# Substitutions in a minibinder against a penicillin-binding C-terminal domain-containing protein

The target is a penicillin-binding C-terminal domain-containing protein from an Elusimicrobiota bacterium.

Target sequence: MKTRNSRKTTQKQREDSTLTFAPETIMLDFPQDDEQVCGTRYTLRVDAPGAAQAVEVSIDHGPWTACRRASGYWWYDWAGFDSGPHQARAKMRNAEGRVMTTLARHFRVGN

Starting binder sequence: HDLTPFISLIIQNPKKLMKLLMELEAAGGDGKGRKKVMRKIKRLFDDFREAMADAMEEYIEALRRQ

A model of the two together, with the target as the first chain:
């Protein structure tokens, strides 16, 4: 009797990629949609495939700045920002050299 | 594949839009609540246009490198 639940985490990831047309994706995990950031420092987190290269973020249409890779994610330490609405985008180069981007993530810095 | 960046963006948009449409329905007759959600929907489409334009520029640039 053959089951599909052995090592589901790894097989499910492969089977999901194989069974559906699911291209490699990049996601800006934090900040979340319409999150209110407080304080003077905030660390953005980007989730990208393991083969991702050159992960960068742009804040408020600013220059693309490199993220640091750690603990299975990509991080950007953001500081020196004004209160009010902000937006961020992330991009990476995939294993084939193609540039992949996110939609803008909108959030705010609270007073 | 060459279309991967476009498909990735296309997949992201319907999920966000569906969430916003559900928020619009939940606002019901609250005029201020509906207006706020409508502004978020407009912003989502503006974001999508910008991201697709960037992907189009990169695609064209990749063709030139071939």
């Amino acid at each position: 009797m053959k089951t599909r639940n052995s090592r589901k985490t790894t097989q499910k990831q492969r089977e999901d990629s194989t069974l559906t047309f699911a291209p490699e994706t990049i996601m800006l995990d934090f900040p979340q949609d319409d999150e209110q950031v407080c304080g003077t420092r905030y660390t953005l987190r980007v989730d990208a495939p393991g083969a991702a290269q050159a992960v960068e973020v742009s804040i408020d249409h600013g220059p693309w700045t490199a993220c640091r890779r750690a603990s299975g994610y990509w991080w950007y330490d953001w500081a020196g920002f004004d209160s009010g609405p902000h937006q961020a985008r992330a991009k990476m180069r995939n294993a084939e050299g193609r540039v992949m981007t996110t939609l803008a993530r909108h959030f705010r810095v609270g007073n | 594949h060459d279309l991967t960046p476009f498909i990735s963006l296309i997949i992201q948009n319907p999920k966000k839009l569906m969430k916003l449409l559900m928020e619009l329905e939940a606002a019901g007759g609250d005029g201020k609540g509906r207006k706020k959600v409508m502004r978020k929907i407009k912003r989502l489409f503006d974001d999508f246009r910008e991201a697709m334009a960037d992907a189009m520029e990169e695609y064209i640039e990749a063709l030139r490198r071939q």

Every structure and binding outcome here is a prediction drawn from a model of the interface, not a measurement.

## Trial 1: H1→Q + T4→A + S8→F + A62→R

In the starting binder, our first baseline, H1 and A62 make no steady contact with the target. On helix 1, T4 grazes target M100, and S8 grazes target T25 and M100.

With these four substitutions, the predicted interaction is reinforced, and the variant becomes the baseline. F8 packs against target T25, I26, M100 and T101, and A4 against M100. R62 lies against target R98 despite their like charges, Q1 stays free, and binder K19 gains a salt bridge to target D33. Closer packing around M100 may help, but this trial cannot credit any one substitution.

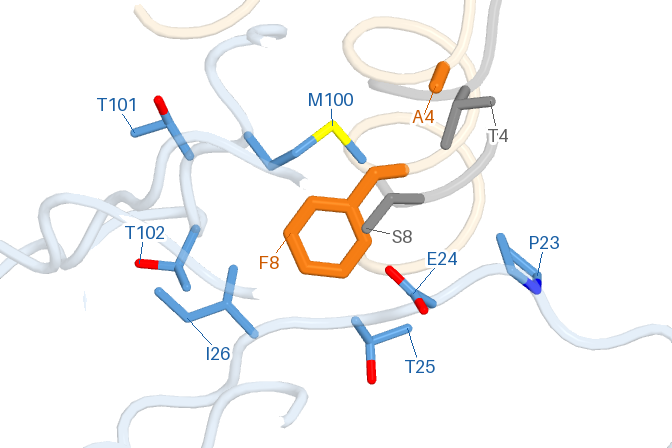
S8→F and T4→A near target T25, I26, M100 and T101, with old side chains gray, new ones orange and target residues blue. The close-ups each come from a single predicted structure, whose polar contacts are dashed; the discussion ignores those that don't recur across predictions.

## Trial 2: D54→E

Binder D54, on helix 2, forms a salt bridge with target R89.

The predicted call on D54→E is enhanced binding, so it is carried forward. E54 keeps the bridge, while binder D47 loses its packing on target A104 and H106, and binder E50 its hydrogen bond to target H61. Glutamate offers the same charge with a longer reach, which may let it meet the arginine more comfortably.

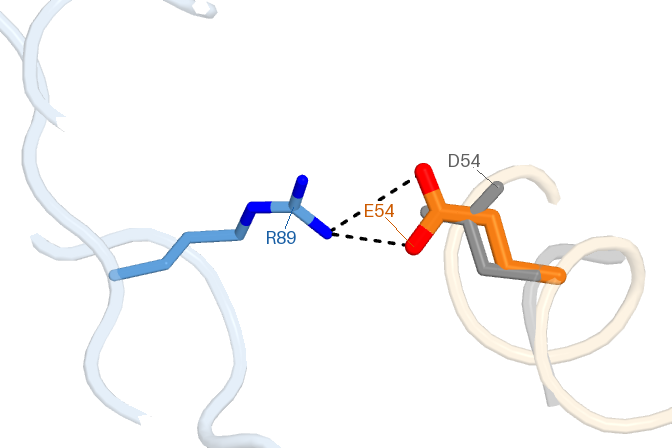
D54→E beside target R89.

## Trial 3: N13→F

Binder N13, on helix 1, only brushes target L103.

Applied to this binder, N13→F is predicted to be beneficial for binding, and it joins the baseline. F13 also only brushes L103, and binder I7 loses its packing on target P23. A nonpolar neighbor may suit the leucine, but the contacts do not explain the gain.

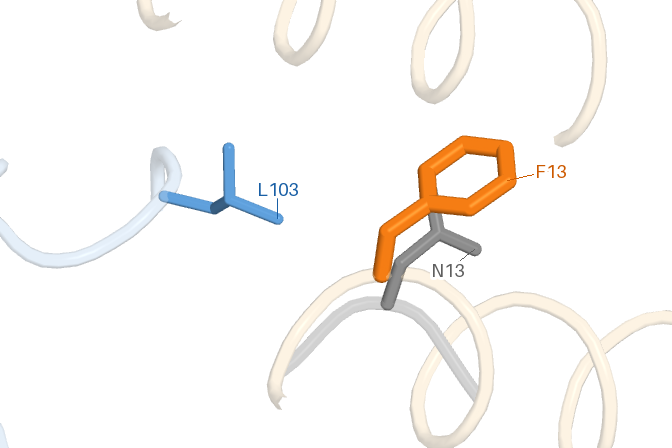
N13→F beside target L103.

## Trial 4: E58→M

Binder E58, on helix 2, packs against target V99.

The sequence containing E58→M is predicted to bind much more loosely, so the baseline stays. M58 finds no steady contact and the binder shifts, with A4 leaving target M100 and P5 leaving target R98 and M100. Methionine might seem a natural partner for valine, but the glutamate's charge may help position the binder on a strand that also carries R98.

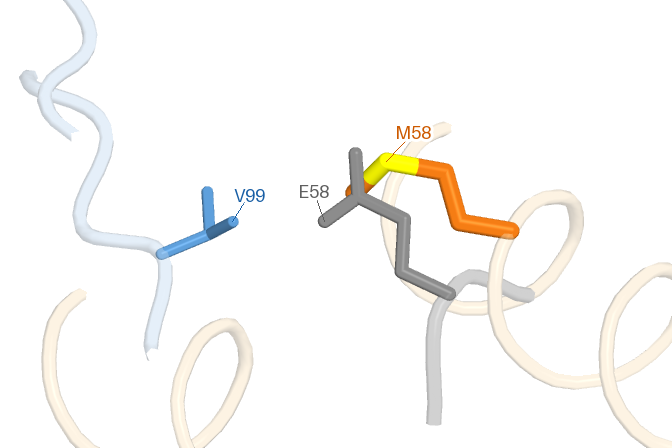
E58→M beside target V99.

## Trial 5: F8→S

Binder F8 rests against target T25, I26, M100 and T101. This substitution restores the original serine.

In the modeled complex, the F8→S variant binds about as favorably as the baseline, which keeps F8. S8 makes only glancing contact with target M100 and T101. The ring's broad packing therefore appears dispensable here, a warning against crediting it with the gain in trial 1.

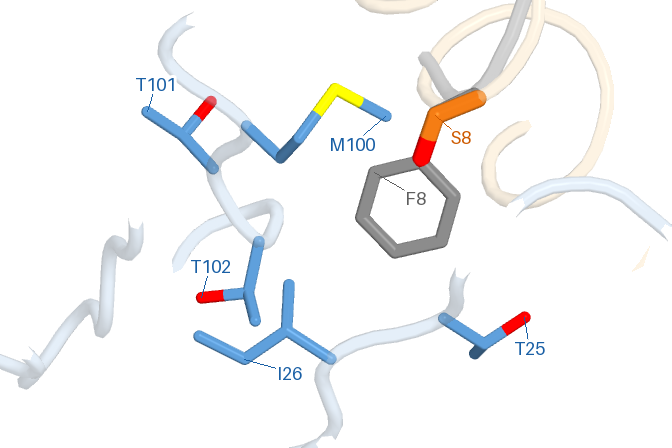
F8→S among target T25, I26, M100 and T101.

## Trial 6: F8→T + L9→N + K40→R + R43→W

Beside binder F8 and its patch around target M100, L9 packs on target L103. On helix 2, K40 forms a salt bridge with target D34, and R43 packs on target H106.

These substitutions severely undermine the predicted interaction and are dropped. The model cannot place the binder reliably, so no new contacts can be read. Putting polar asparagine against a leucine is one plausible cost, but any of the four could contribute.

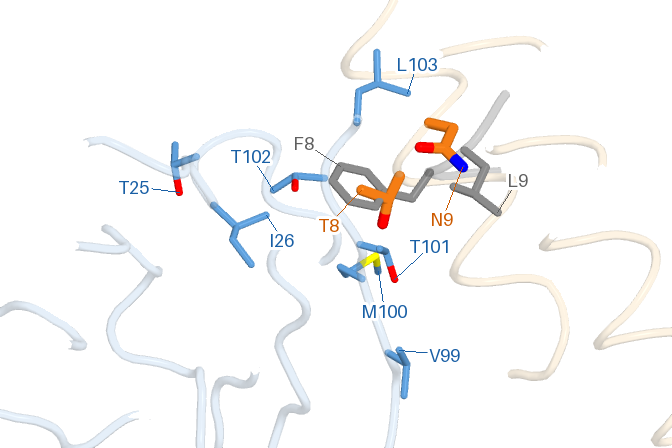
F8→T and L9→N with target T25, I26 and V99 through L103.

## Trial 7: F8→V

Binder F8 spans the target's T25–I26 loop and its M100–T101 strand segment.

For F8→V, the prediction is sharply reduced binding, and F8 stays. V8 packs only on target M100. Binder Q12 trades its hydrogen bond to the target's T101 backbone for one to the I26 backbone, and binder P5 leaves target R98. Since serine is tolerated, lost bulk cannot be the whole reason. Valine's branching close to the backbone may change how helix 1 sits.

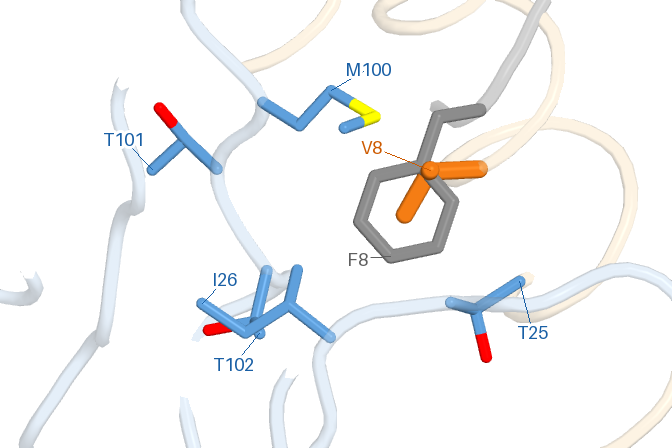
F8→V among target T25, I26, M100 and T101.

## Trial 8: F13→W + F48→P + A51→N + E58→Q

Binder F48, on helix 2, packs on target L103, which binder F13 and A51 touch only lightly. Binder E58 rests on target V99.

This combination is predicted to be highly detrimental to binding and is set aside. No dependable arrangement of the complex emerges. Proline could both distort helix 2 and remove an aromatic partner of L103, and Q58 lacks the negative charge, but these effects cannot be separated.

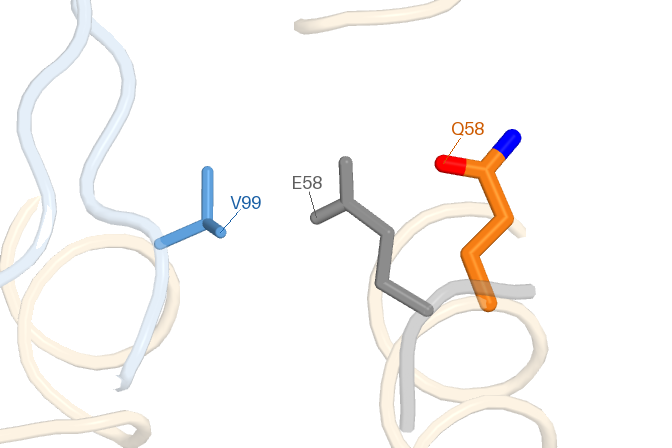
E58→Q near target V99, with the variant overlaid on the baseline's pose.

## Trial 9: P14→Q + K19→R + E23→Q + A55→E

Binder K19 forms a salt bridge with target D33, while binder P14, E23 and A55 have no lasting target contact.

The sequence containing these substitutions is predicted to bind with essentially unchanged tightness, and none is kept. Q14, R19 and Q23 sit free, and E55 grazes target T101. Binder R43 gains a salt bridge to target D34 and binder D47 packs on target H106, while binder P5 leaves target R98 and M100. R62 also loses its like-charge pairing with R98. Gains and losses may cancel.

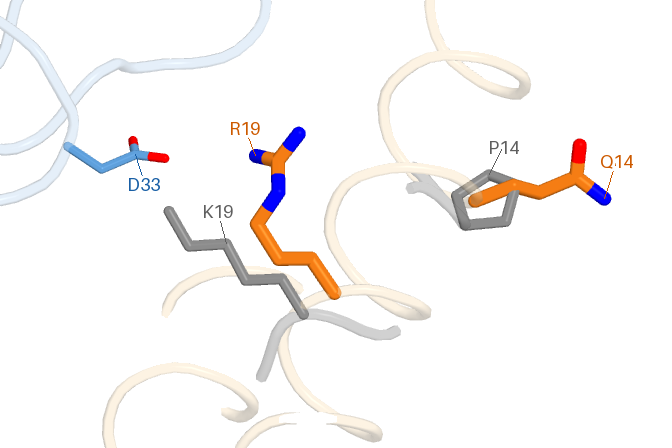
K19→R and P14→Q, shown with target D33.

## Trial 10: E50→L

Binder E50, on helix 2, now makes only slight contact with target H61.

In the modeled complex, the E50→L variant binds about as favorably as the baseline and is not adopted. L50 likewise skims H61, probably too lightly for its nonpolar surface to pay off.

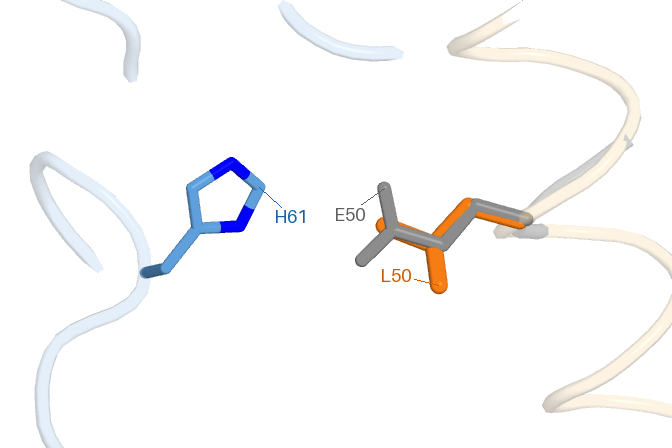
E50→L beside target H61.

## Trial 11: A4→D

Binder A4, early in helix 1, packs on target M100.

With A4→D, the predicted interaction is essentially undisturbed, and A4 remains. D4 packs on target P23 as well as M100, but comes close to the negatively charged target E96. Repulsion may offset the added contact.

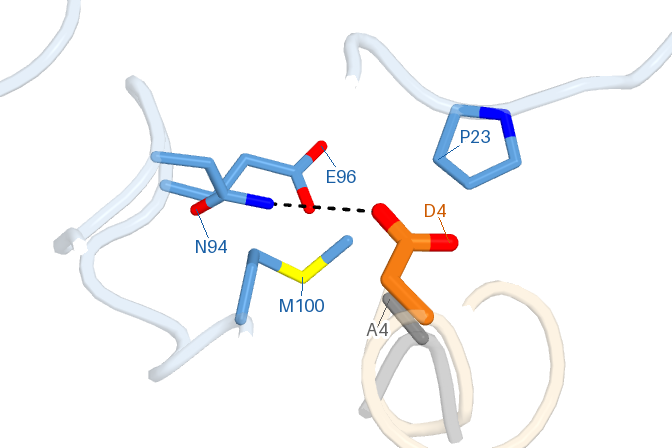
A4→D among target P23, N94, E96 and M100.

## Trial 12: E50→S

Binder E50, at the fringe of target H61, now gives way to a small polar residue.

The predicted call on E50→S is no real change in binding, so the baseline holds. S50 has no steady target contact. With glutamate, leucine and serine faring alike, this position seems to contribute little.

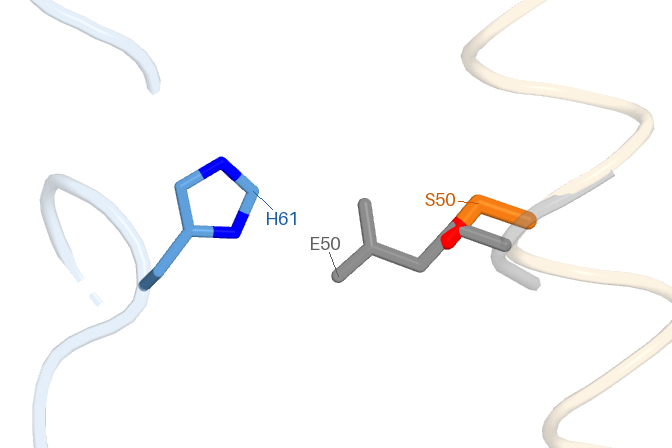
E50→S near target H61.

## Trial 13: F8→Q

Here glutamine replaces the binder's F8 ring, which lies on target T25, I26, M100 and T101.

Applied to this binder, F8→Q is predicted to be strongly detrimental to binding, and it is discarded. Q8 packs on target I26 and hydrogen-bonds to its backbone. However, binder Q12 loses its hydrogen bond to the target's T101 backbone and its packing on L103, and binder P5 leaves target R98. As with valine, a new bond to I26 accompanies a lost one to T101. Both substitutions may draw helix 1 out of a position that phenylalanine and serine allow.

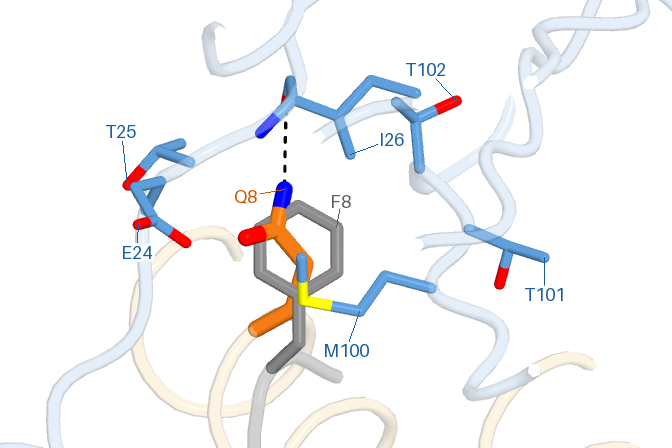
F8→Q among target T25, I26, M100 and T101.

## Trial 14: L9→R

Binder L9, on helix 1, packs against target L103.

The sequence containing L9→R is expected to bind far more loosely, so L9 is retained. R9 only grazes target T101 and L103, while binder P5 leaves target M100 and binder R62 leaves target R98. New contacts from binder R43 to target D34 and binder D47 to target H106 do not compensate. A charged side chain is probably a poor replacement in a hydrophobic leucine pairing.

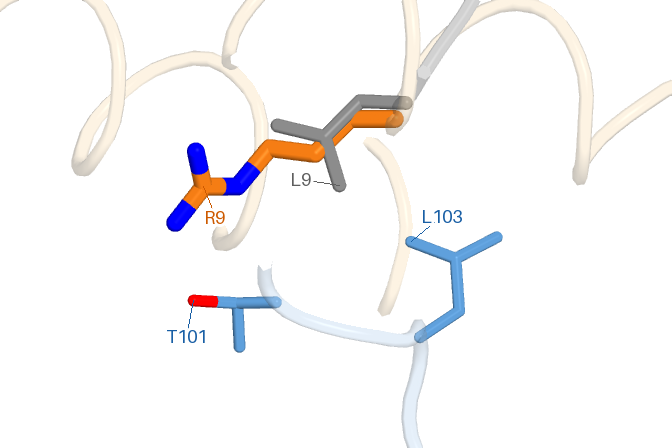
L9→R beside target T101 and L103.

## Trial 15: E54→W

Binder E54 holds a salt bridge with target R89.

In the modeled complex, the E54→W variant binds far less favorably than the baseline and is not carried forward. W54 packs on target W64 and T101, binder E50 takes over the bridge to R89, and binder D47 regains target A104. Yet binder A4 loses target M100, and both F8's packing and Q12's hydrogen bond at target T101 disappear. The bulky ring probably crowds helix 1 away from T101, which a replacement salt bridge cannot repair.

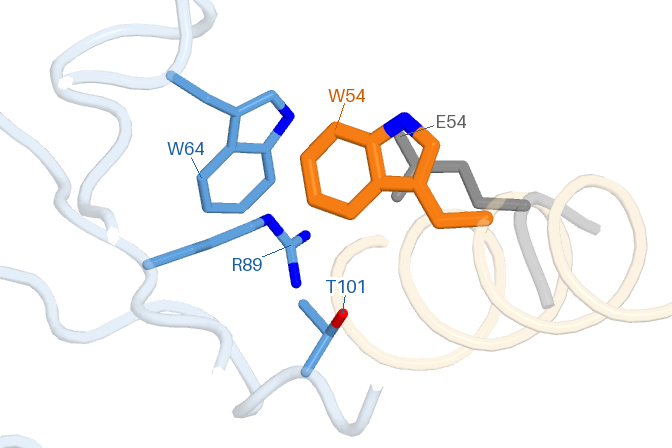
E54→W among target W64, R89 and T101.

## Trial 16: R49→E

Binder R49, on helix 2, has no steady contact with the target.

R49→E leaves the predicted interaction about where it was, and the baseline is unchanged. E49 also makes no steady contact, which likely explains why reversing the charge matters so little.

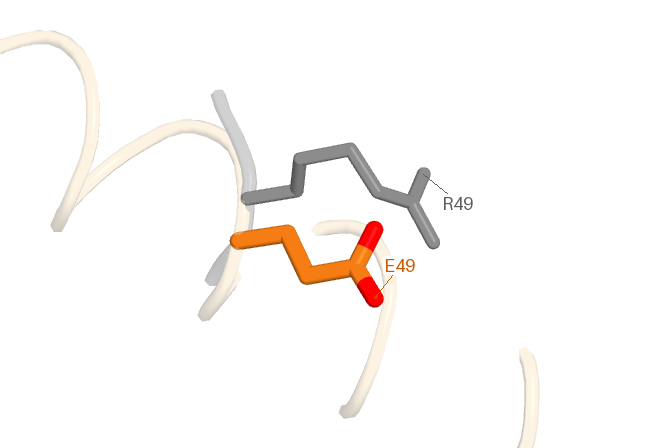
R49→E, with no target residue close enough to be drawn.

## The final design and what the target wants

The best design is the one from trial 3, carrying H1→Q + T4→A + S8→F + N13→F + D54→E + A62→R. It is predicted to bind far better than the starting binder, with a confidently modeled interface.

Final binder sequence: QDLAPFIFLIIQFPKKLMKLLMELEAAGGDGKGRKKVMRKIKRLFDDFREAMAEAMEEYIERLRRQ

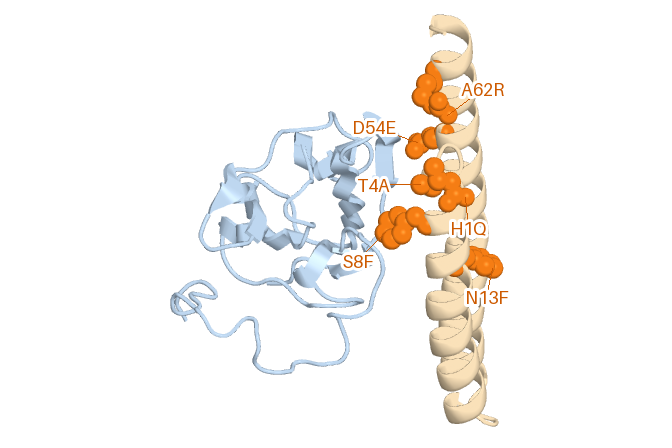
The whole final complex, with the target pale blue, the binder pale orange and side chains that differ from the start as orange spheres.

The predictions favor a binder seated along the target's R98–L103 stretch. Target L103 suits nonpolar partners, supplied by binder L9 and F48, and phenylalanine is preferred to asparagine at nearby position 13. Binder A4, P5 and F8 cover target M100, though position 8 also accepts serine and position 4 aspartate. Binder Q12 is never substituted, but its hydrogen bond to the target's T101 backbone vanishes in several of the weakest predicted binders and looks worth preserving.

Around this core, the predictions favor glutamate at binder position 54, facing target R89, and at 58, against target V99. Binder D2 pairs with target R98, K16 and K19 with target D33, and K40 with target D34, while binder R43 and D47 meet target H106. None of these is tested alone. Binder positions 49 and 50 appear permissive.

The predictions argue against valine or glutamine at position 8, arginine at 9, tryptophan at 54 and methionine at 58. A new contact seems to offer little if it unsettles helix 1.